The site on this HPr family phosphocarrier protein posed a problem of mixed chemistry. Exposed leucine and methionine side chains lay near arginines, a histidine and open backbone groups, so a binder had to cover a greasy surface while accommodating its polar neighbours. The starting point was a helical minibinder of 93 residues.

Target sequence: MQEFTFELSDPRGIHARPAGILSKFLSRFACDITIGAAEDDQVNAKHLLELMQLPLRQGDTLLMQFSGRDEVEAAEQTERFLSEHF

Starting binder: NKERREELEEELDDLMDALAKHVKENKIEDVEDVEELIRAFADALDDEDADAEDYEEILRKAERMIKETKDKEYKKILKQMEKVVEELIEEFQ

Predicted starting complex, target first:
Amino acid sequence: MQEFTFELSDPRGIHARPAGILSKFLSRFACDITIGAAEDDQVNAKHLLELMQLPLRQGDTLLMQFSGRDEVEAAEQTERFLSEHF
Amino acid sequence: NKERREELEEELDDLMDALAKHVKENKIEDVEDVEELIRAFADALDDEDADAEDYEEILRKAERMIKETKDKEYKKILKQMEKVVEELIEEFQ
Repeated sequence: MQEFTFELSDPRGIHARPAGILSKFLSRFACDITIGAAEDDQVNAKHLLELMQLPLRQGDTLLMQFSGRDEVEAAEQTERFLSEHF
Repeated sequence: NKERREELEEELDDLMDALAKHVKENKIEDVEDVEELIRAFADALDDEDADAEDYEEILRKAERMIKETKDKEYKKILKQMEKVVEELIEEFQ
């Protein structure tokens, strides 16, 4: 399992447009990918509606977890993607 | 007008967010149509080559969803989205 945290900079949280971009990007990976404010409060990051329904605001820290055969590549590419888009 | 287009795109984003939250808060069962609609609009907004026809196809899905629902607030949000998208399509002309 791979994991990292990131800080959300968008004042609107993960709204429709960035949620669509992120969920689409993550869907290219075979591993299970989850996101949330805490380890025991994770949702499927590939599901657009679950991303949009996270109760988040600017400055919140998010934990992402990657579990599967491509978890290392997925985590590395996702962290780079987030730094470029969020 | 680029500023006009950006304003309409932001308004559409806000309406999609409102729809997603309404569906969650009211435990509406058939969420697959909502997710597909929001996915389609989000993809079109992210696509530099998207044109009026792409948005018109998505509008036809929204019109069907409006006819099929009994939820008044759900329908109200969808109709507002239709208005915004129709104005956005005019910006392509």

All structures were predicted, and every binding outcome was inferred from them rather than measured. Each candidate was made from the best design so far, called the parent.

## Candidate 1

Met16 to Leu, Arg39 to Tyr and Leu45 to Ala were built into the starting binder. On the target, the methionine had touched Ala16, the arginine Ser23 and Leu48, and the leucine Arg17. The candidate was predicted to be the stronger binder and became the parent.

Tyr39 kept the hydrogen bond to target Ser23 while covering Gly20 and Leu48, and binder Phe41 settled against target Ala16 and Arg17. Closer packing probably helped, though no single substitution could be credited.

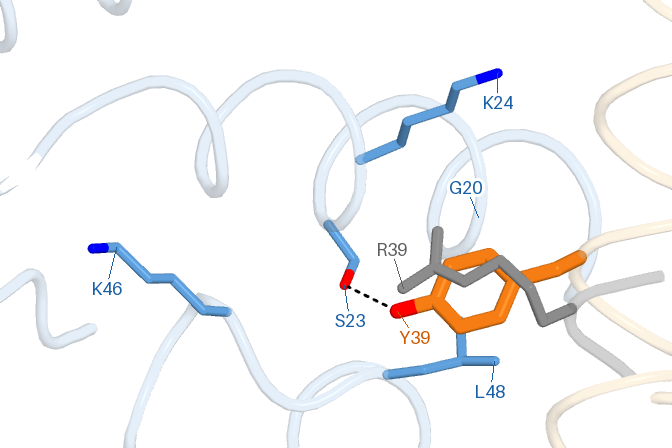
Arg39 to Tyr, with the old side chain gray, the new one orange, and target Gly20, Ser23, Lys24 and Leu48 blue. Each close-up shows one of several predicted models, with close polar atoms joined by dashes; the text goes by what most predictions agree on, which may be fewer bonds.

## Candidate 2

Next came Glu9 to Asp, Asp13 to His and Ala20 to Met. Glu9 had grazed target Arg17, and Ala20 had met target Met52 and Gln53. Asp13 had hydrogen-bonded to target His15 and the backbone of Ala16 and Arg17. Introducing these substitutions sharply decreased predicted affinity.

No reliable pose emerged. A carboxylate suits the free backbone NH groups at the start of a helix, so losing Asp13 was a plausible cause.

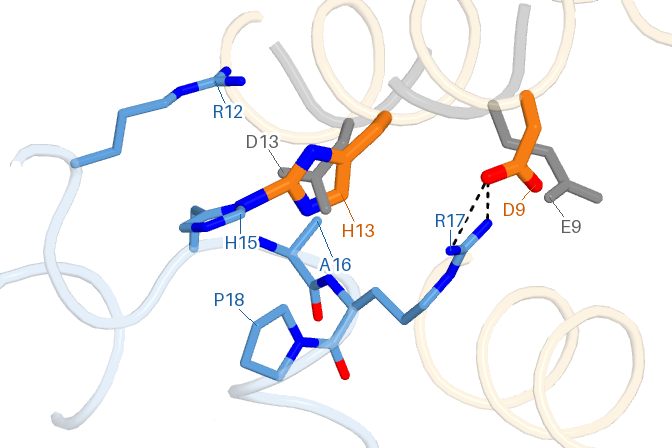
Asp13 to His and Glu9 to Asp, with target Arg12, His15, Ala16 and Arg17.

## Candidate 3

Asp13 to Glu lengthened that carboxylate, while Asp17 to Pro and Val34 to Leu replaced residues beside target His15 and Leu49, respectively. Against the parent, this candidate lost heavily on predicted affinity.

Glu13 kept the hydrogen bonds, but binder Ala20 lost target Met52 and Gln53. Proline lacks a backbone NH and may have distorted the binder's first helix.

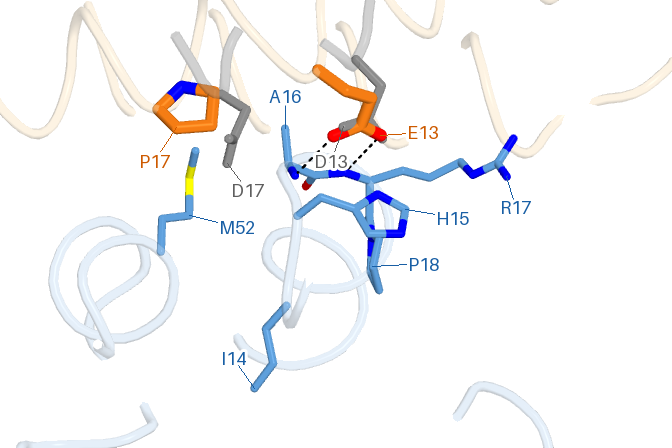
Asp13 to Glu and Asp17 to Pro, with target His15, Ala16, Arg17 and Met52.

## Candidate 4

The binder received Lys24 to Met, Ile38 to Val and Asp43 to Ala. The lysine had touched target Gln53, the isoleucine had met target Ala16, Leu48 and Met52, and the aspartate had paired with the target's Lys24. This binder was predicted to stick better than the parent and replaced it.

Met24 reached target Leu49 as well as Gln53, and Val38 kept the isoleucine's partners. Better coverage of Leu49 may have outweighed the lost salt bridge.

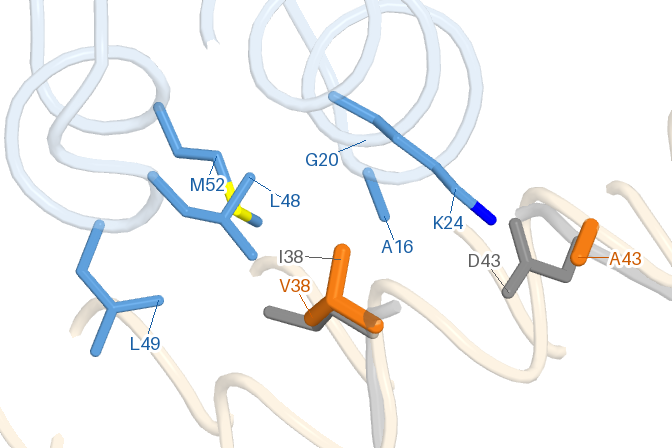
Ile38 to Val and Asp43 to Ala, with target Ala16, Lys24, Leu48 and Met52.

## Candidate 5

Asp17 to Thr, Lys21 to Ala and Glu35 to Ser were made together. Asp17 had contacted target His15 and the Ala16 backbone, Lys21 had brushed target Gln53, and Glu35 had rested on target Leu48 and Leu49. Predicted binding was neither stronger nor weaker, so the parent stayed.

Thr17 kept the backbone hydrogen bond and exchanged target His15 for Met52, while Ser35 scarcely reached the leucines. These changes were apparently minor or offsetting.

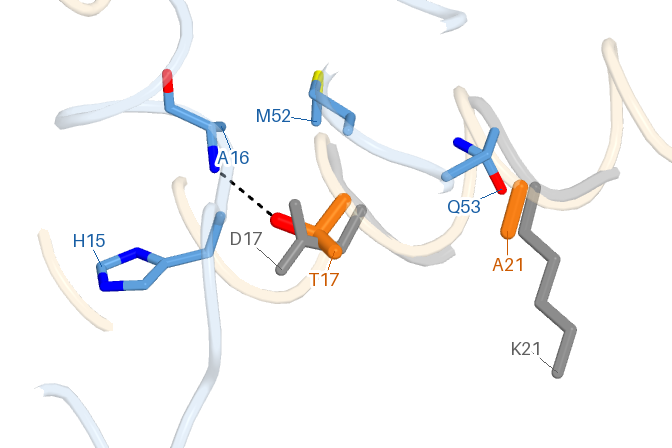
Asp17 to Thr and Lys21 to Ala, with target His15, Ala16, Met52 and Gln53.

## Candidate 6

Glu35 to Ser returned with Ala40 to Lys and Val85 to Thr, the latter two at positions without persistent target contact. Introducing them left predicted affinity essentially unchanged, and they were not kept.

Ser35 again fell mostly short of target Leu48 and Leu49, suggesting that the glutamate's contact was worth little.

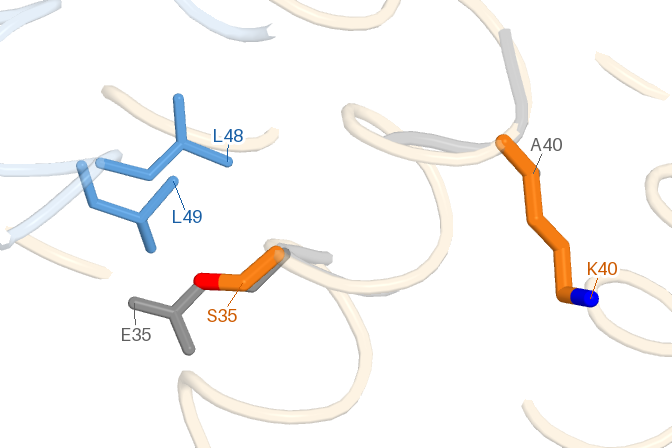
Glu35 to Ser and Ala40 to Lys, with target Leu48 and Leu49.

## Candidate 7

This candidate combined Ala20 to Gly, Met24 to Asp and Asp46 to Glu. Ala20 and Met24 had together covered target Leu49, Met52 and Gln53, while Asp46 had paired with target Arg17 beside Ile21. It lost to the parent on predicted affinity.

Glu46 preserved the salt bridge, but Gly20 gave up target Met52 and Asp24 gave up target Leu49. Uncovering that hydrophobic patch was the likelier cost.

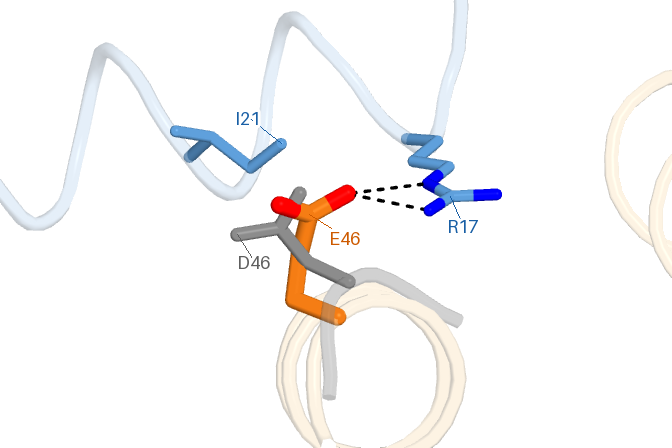
Asp46 to Glu, with target Arg17 and Ile21.

## Candidate 8

Asp17 to Ser and Ala20 to Ser altered residues facing target His15, Ala16 and Met52. Ala42 to Leu enlarged one lying against target Arg17 and Gly20. The resulting binder was expected to stick far worse than the parent.

Leu42 added target Ile21, but binder Val38, Tyr39 and Phe41 each lost a packing contact. Glycine lets a partner helix approach closely, and the leucine may have propped the surfaces apart.

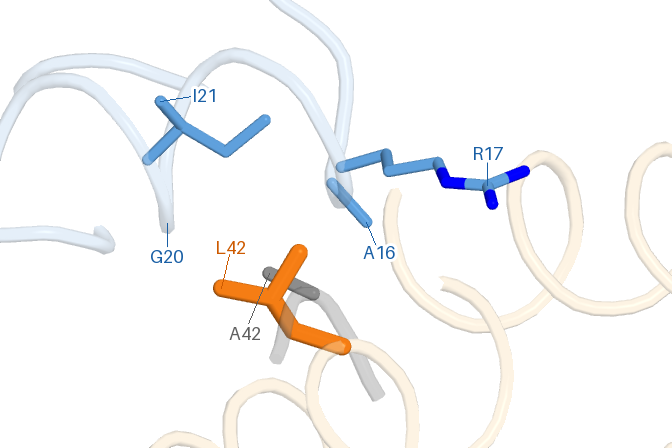
Ala42 to Leu, with target Ala16, Arg17, Gly20 and Ile21.

## Candidate 9

Glu9 to Arg, Glu10 to Asp and Phe41 to Tyr followed. The glutamates had skimmed target Arg17 and Arg12, respectively, and Phe41 had lain against target Ala16 and Arg17. This was the weaker binder in the prediction.

Asp10 paired with both arginines, but Arg9 put positive charge beside target Arg17, and binder Asp13 lost its hold on target Ala16. Repulsion may have rearranged this corner.

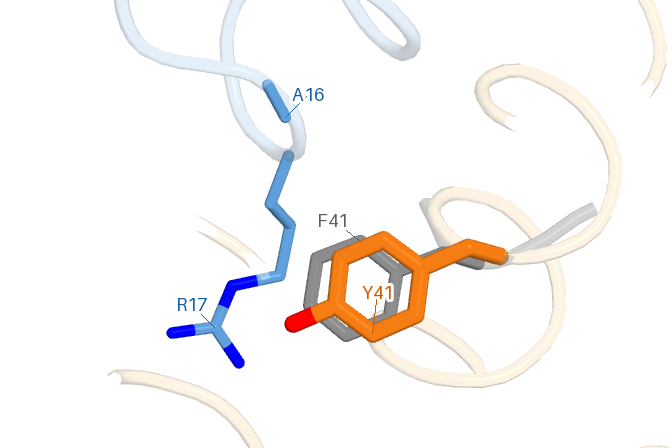
Phe41 to Tyr, with target Ala16 and Arg17.

## Candidate 10

Glu10 to Asp and Phe41 to Tyr were repeated, now with Asp33 to Pro, at a position making no lasting target contact. Introducing this set increased predicted affinity, and it was carried forward.

Asp10 formed a salt bridge with target Arg12, Tyr41 retained target Ala16 and Arg17, and binder Asp13 kept its bonds. That implicated Arg9 in the previous loss, although Pro33 could have helped indirectly.

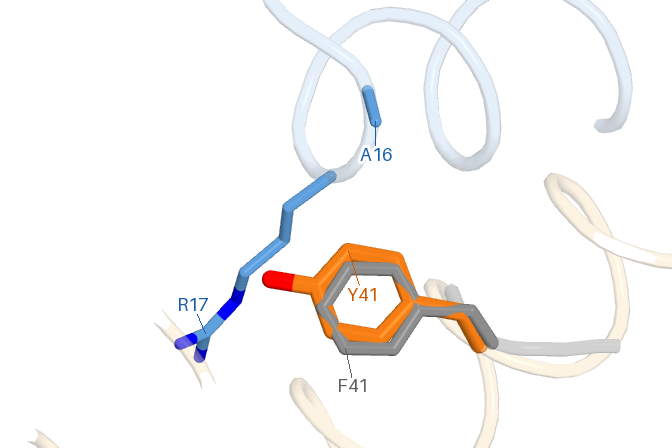
Phe41 to Tyr, beside target Ala16 and Arg17.

## Candidate 11

Lys21 to Asn and Met24 to Gly changed residues near target Gln53, the methionine also covering Leu49. Asp46 to Asn neutralized a partner of target Arg17. Against the parent, the candidate lost on computed affinity.

Gly24 no longer reached target Leu49, and Asn46 touched target Ile21 without a salt bridge. Either loss could have been responsible.

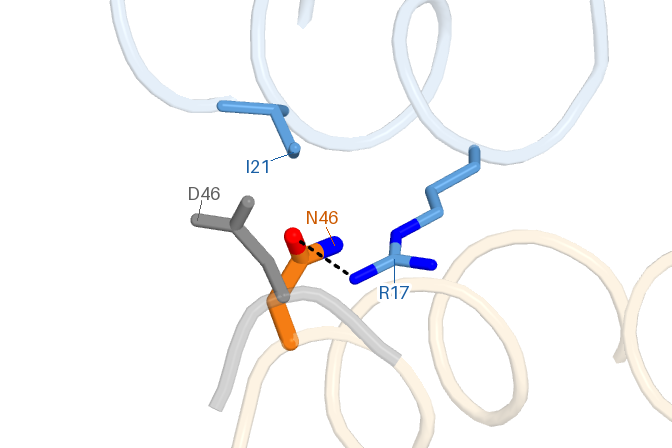
Asp46 to Asn, with target Arg17 and Ile21.

## Candidate 12

Here the substitutions were Glu9 to Leu, Leu16 to Phe and Met24 to Leu. On the target, the glutamate had grazed Arg17, the leucine had met Ala16, and the methionine Leu49 and Gln53. This binder was predicted to stick worse than the parent.

Leu24 added target Glu50 and Leu9 leaned on target Arg17, but binder Asp46 lost its salt bridge and Asp13 its bond to target Ala16. The new hydrophobic groups may have displaced these polar pairings.

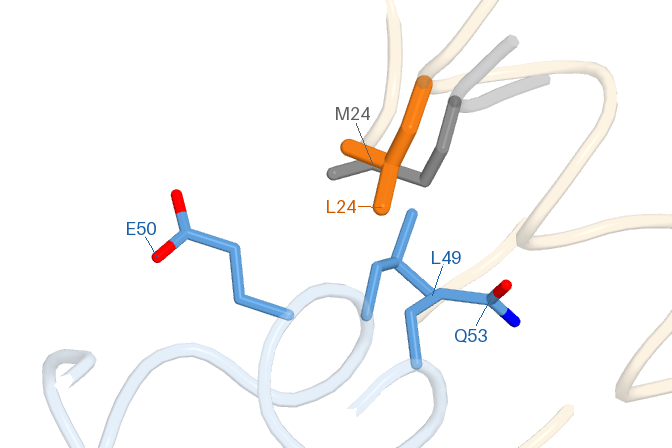
Met24 to Leu, with target Leu49, Glu50 and Gln53.

## Candidate 13

Asp10 to Glu, Asp13 to Trp and Asp46 to Glu replaced the aspartates holding target Arg12, the His15 to Arg17 segment and the Arg17 side chain, respectively. The candidate was modelled as much the weaker binder.

Trp13 lay against target Ala16 and Arg17 without the hydrogen bonds, and neither glutamate formed a salt bridge. Since Glu46 had managed one in candidate 7, the bulky tryptophan probably shifted the pose.

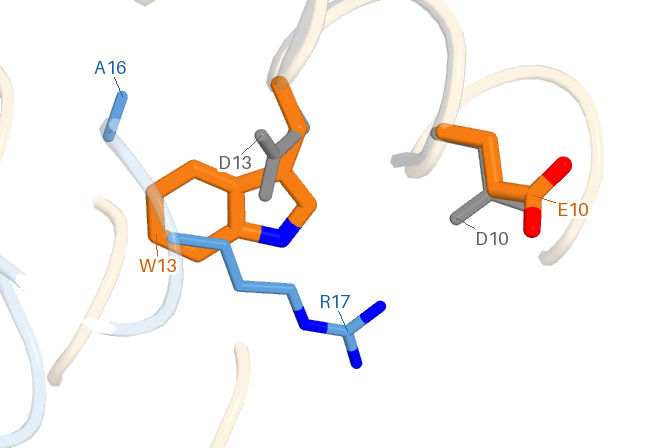
Asp13 to Trp and Asp10 to Glu near target Ala16 and Arg17, with the old binder laid onto the new pose.

## Candidate 14

Asp17 to Thr accompanied Tyr41 to Asp and Asp46 to Phe. Asp17 had met target His15 and Ala16, Tyr41 target Ala16 and Arg17, and Asp46 target Arg17 and Ile21. Introducing them decreased predicted affinity.

Asp41 took over the salt bridge and Phe46 reached target Phe81 and His85, but binder Asp13 and Leu16 stopped packing against target Ala16. As Thr17 had seemed tolerable earlier, the other two were the likelier causes.

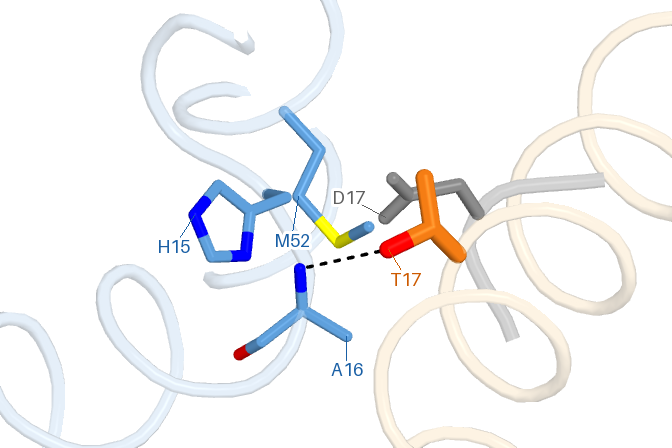
Asp17 to Thr, with target His15, Ala16 and Met52.

## Candidate 15

Ala20 to Arg and Ala42 to Ile enlarged the residues against target Met52 and Gly20, respectively, while Asp46 to Asn removed a charge paired with target Arg17. The candidate lost badly to the parent on predicted affinity.

With no trustworthy pose, contacts could not explain the result, though crowding at the alanine positions was plausible.

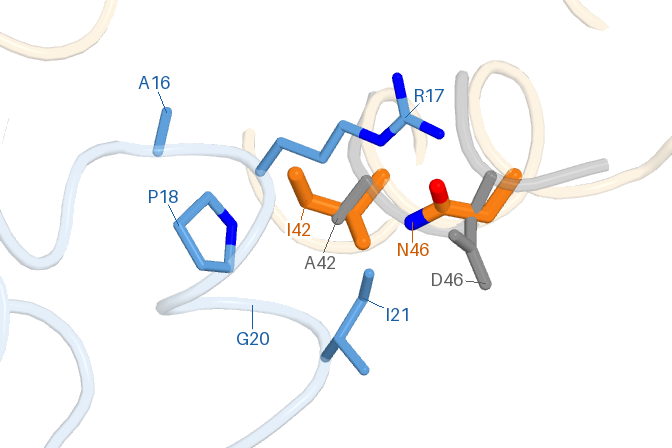
Ala42 to Ile and Asp46 to Asn, laid onto the earlier design's pose, with target Arg17, Gly20 and Ile21.

## Candidate 16

Val34 to Ile, Val38 to Ile and Asp46 to Ile came together. Val34 had brushed target Leu49, Val38 had met target Ala16, Leu48 and Met52, and Asp46 had held target Arg17. This binder was expected to stick far worse than the parent.

Both valine replacements made hydrophobic contacts, but Ile46 could form no salt bridge, and binder Asp13 slipped from target Ala16. The damage probably lay in these polar contacts.

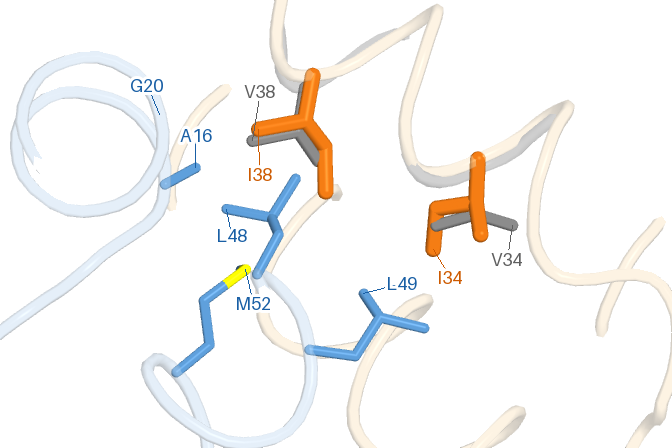
Val38 to Ile and Val34 to Ile, with target Ala16, Leu48, Leu49 and Met52.

## Candidate 17

Ala20 to Thr, Ala45 to Trp and Asp46 to Trp were built into the parent. Ala20 had touched target Met52, and the other two had engaged target Arg17. The candidate was predicted to be by far the weaker binder.

Trp46 spread over target Ile21, Phe81 and His85, while target Arg17 paired with binder Asp10 and Asp13 instead. Asp13 again lost its bond to target Ala16, and the added surface apparently did not compensate.

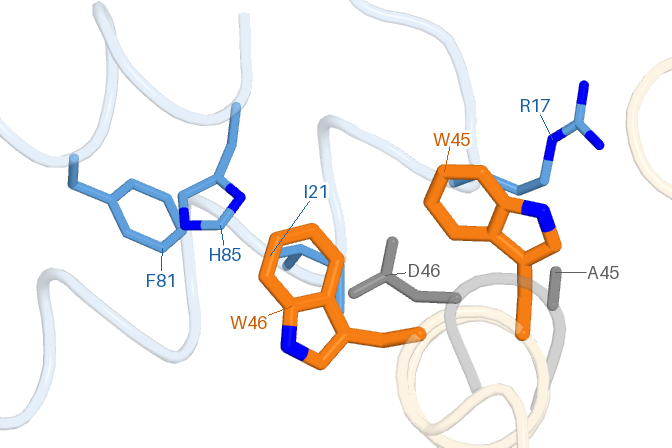
Asp46 to Trp and Ala45 to Trp, with target Arg17, Ile21, Phe81 and His85.

## What the predictions favored

Candidate 10 was the best design, with a confidently modelled interface and far stronger predicted binding than the start. It carried the substitutions of candidates 1, 4 and 10.

Final binder: NKERREELEDELDDLLDALAKHVMENKIEDVEPVEELVYAYAAAADDEDADAEDYEEILRKAERMIKETKDKEYKKILKQMEKVVEELIEEFQ

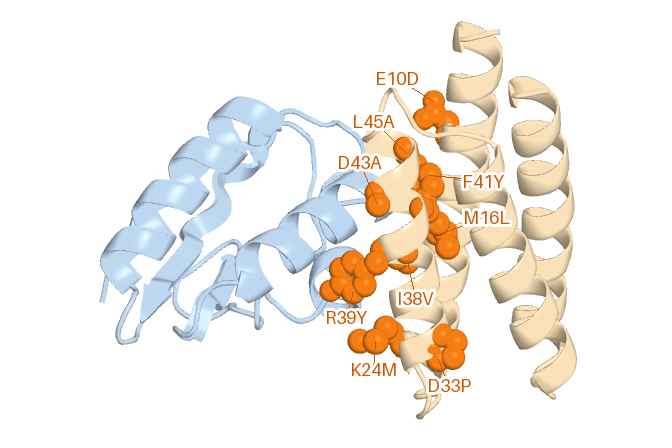
The final complex, with the target pale blue, the binder pale orange and side chains that differ from the start as orange spheres.

Because substitutions came in groups, each positional preference remained an inference. At the polar end, the predictions favored binder Asp13 against target His15 and the backbone of Ala16 and Arg17, with Asp46 pairing with target Arg17 and Asp10 with target Arg12. Every candidate that replaced Asp13 or Asp46, or broke the bond from Asp13 to target Ala16, fared worse, even when new salt bridges appeared.

Elsewhere they favored a close fit: alanine at binder positions 20, 42 and 45, Leu16 and Val38 around target Ala16, Met24 over target Leu49, Tyr39 across target Gly20 and Ser23, and an aromatic ring at binder position 41. Binder position 35 was more forgiving. They disfavored positive charge beside target Arg17, proline in the middle of the first helix, glycine over the hydrophobic patch, and bulky side chains that added surface at the expense of the aspartate contacts.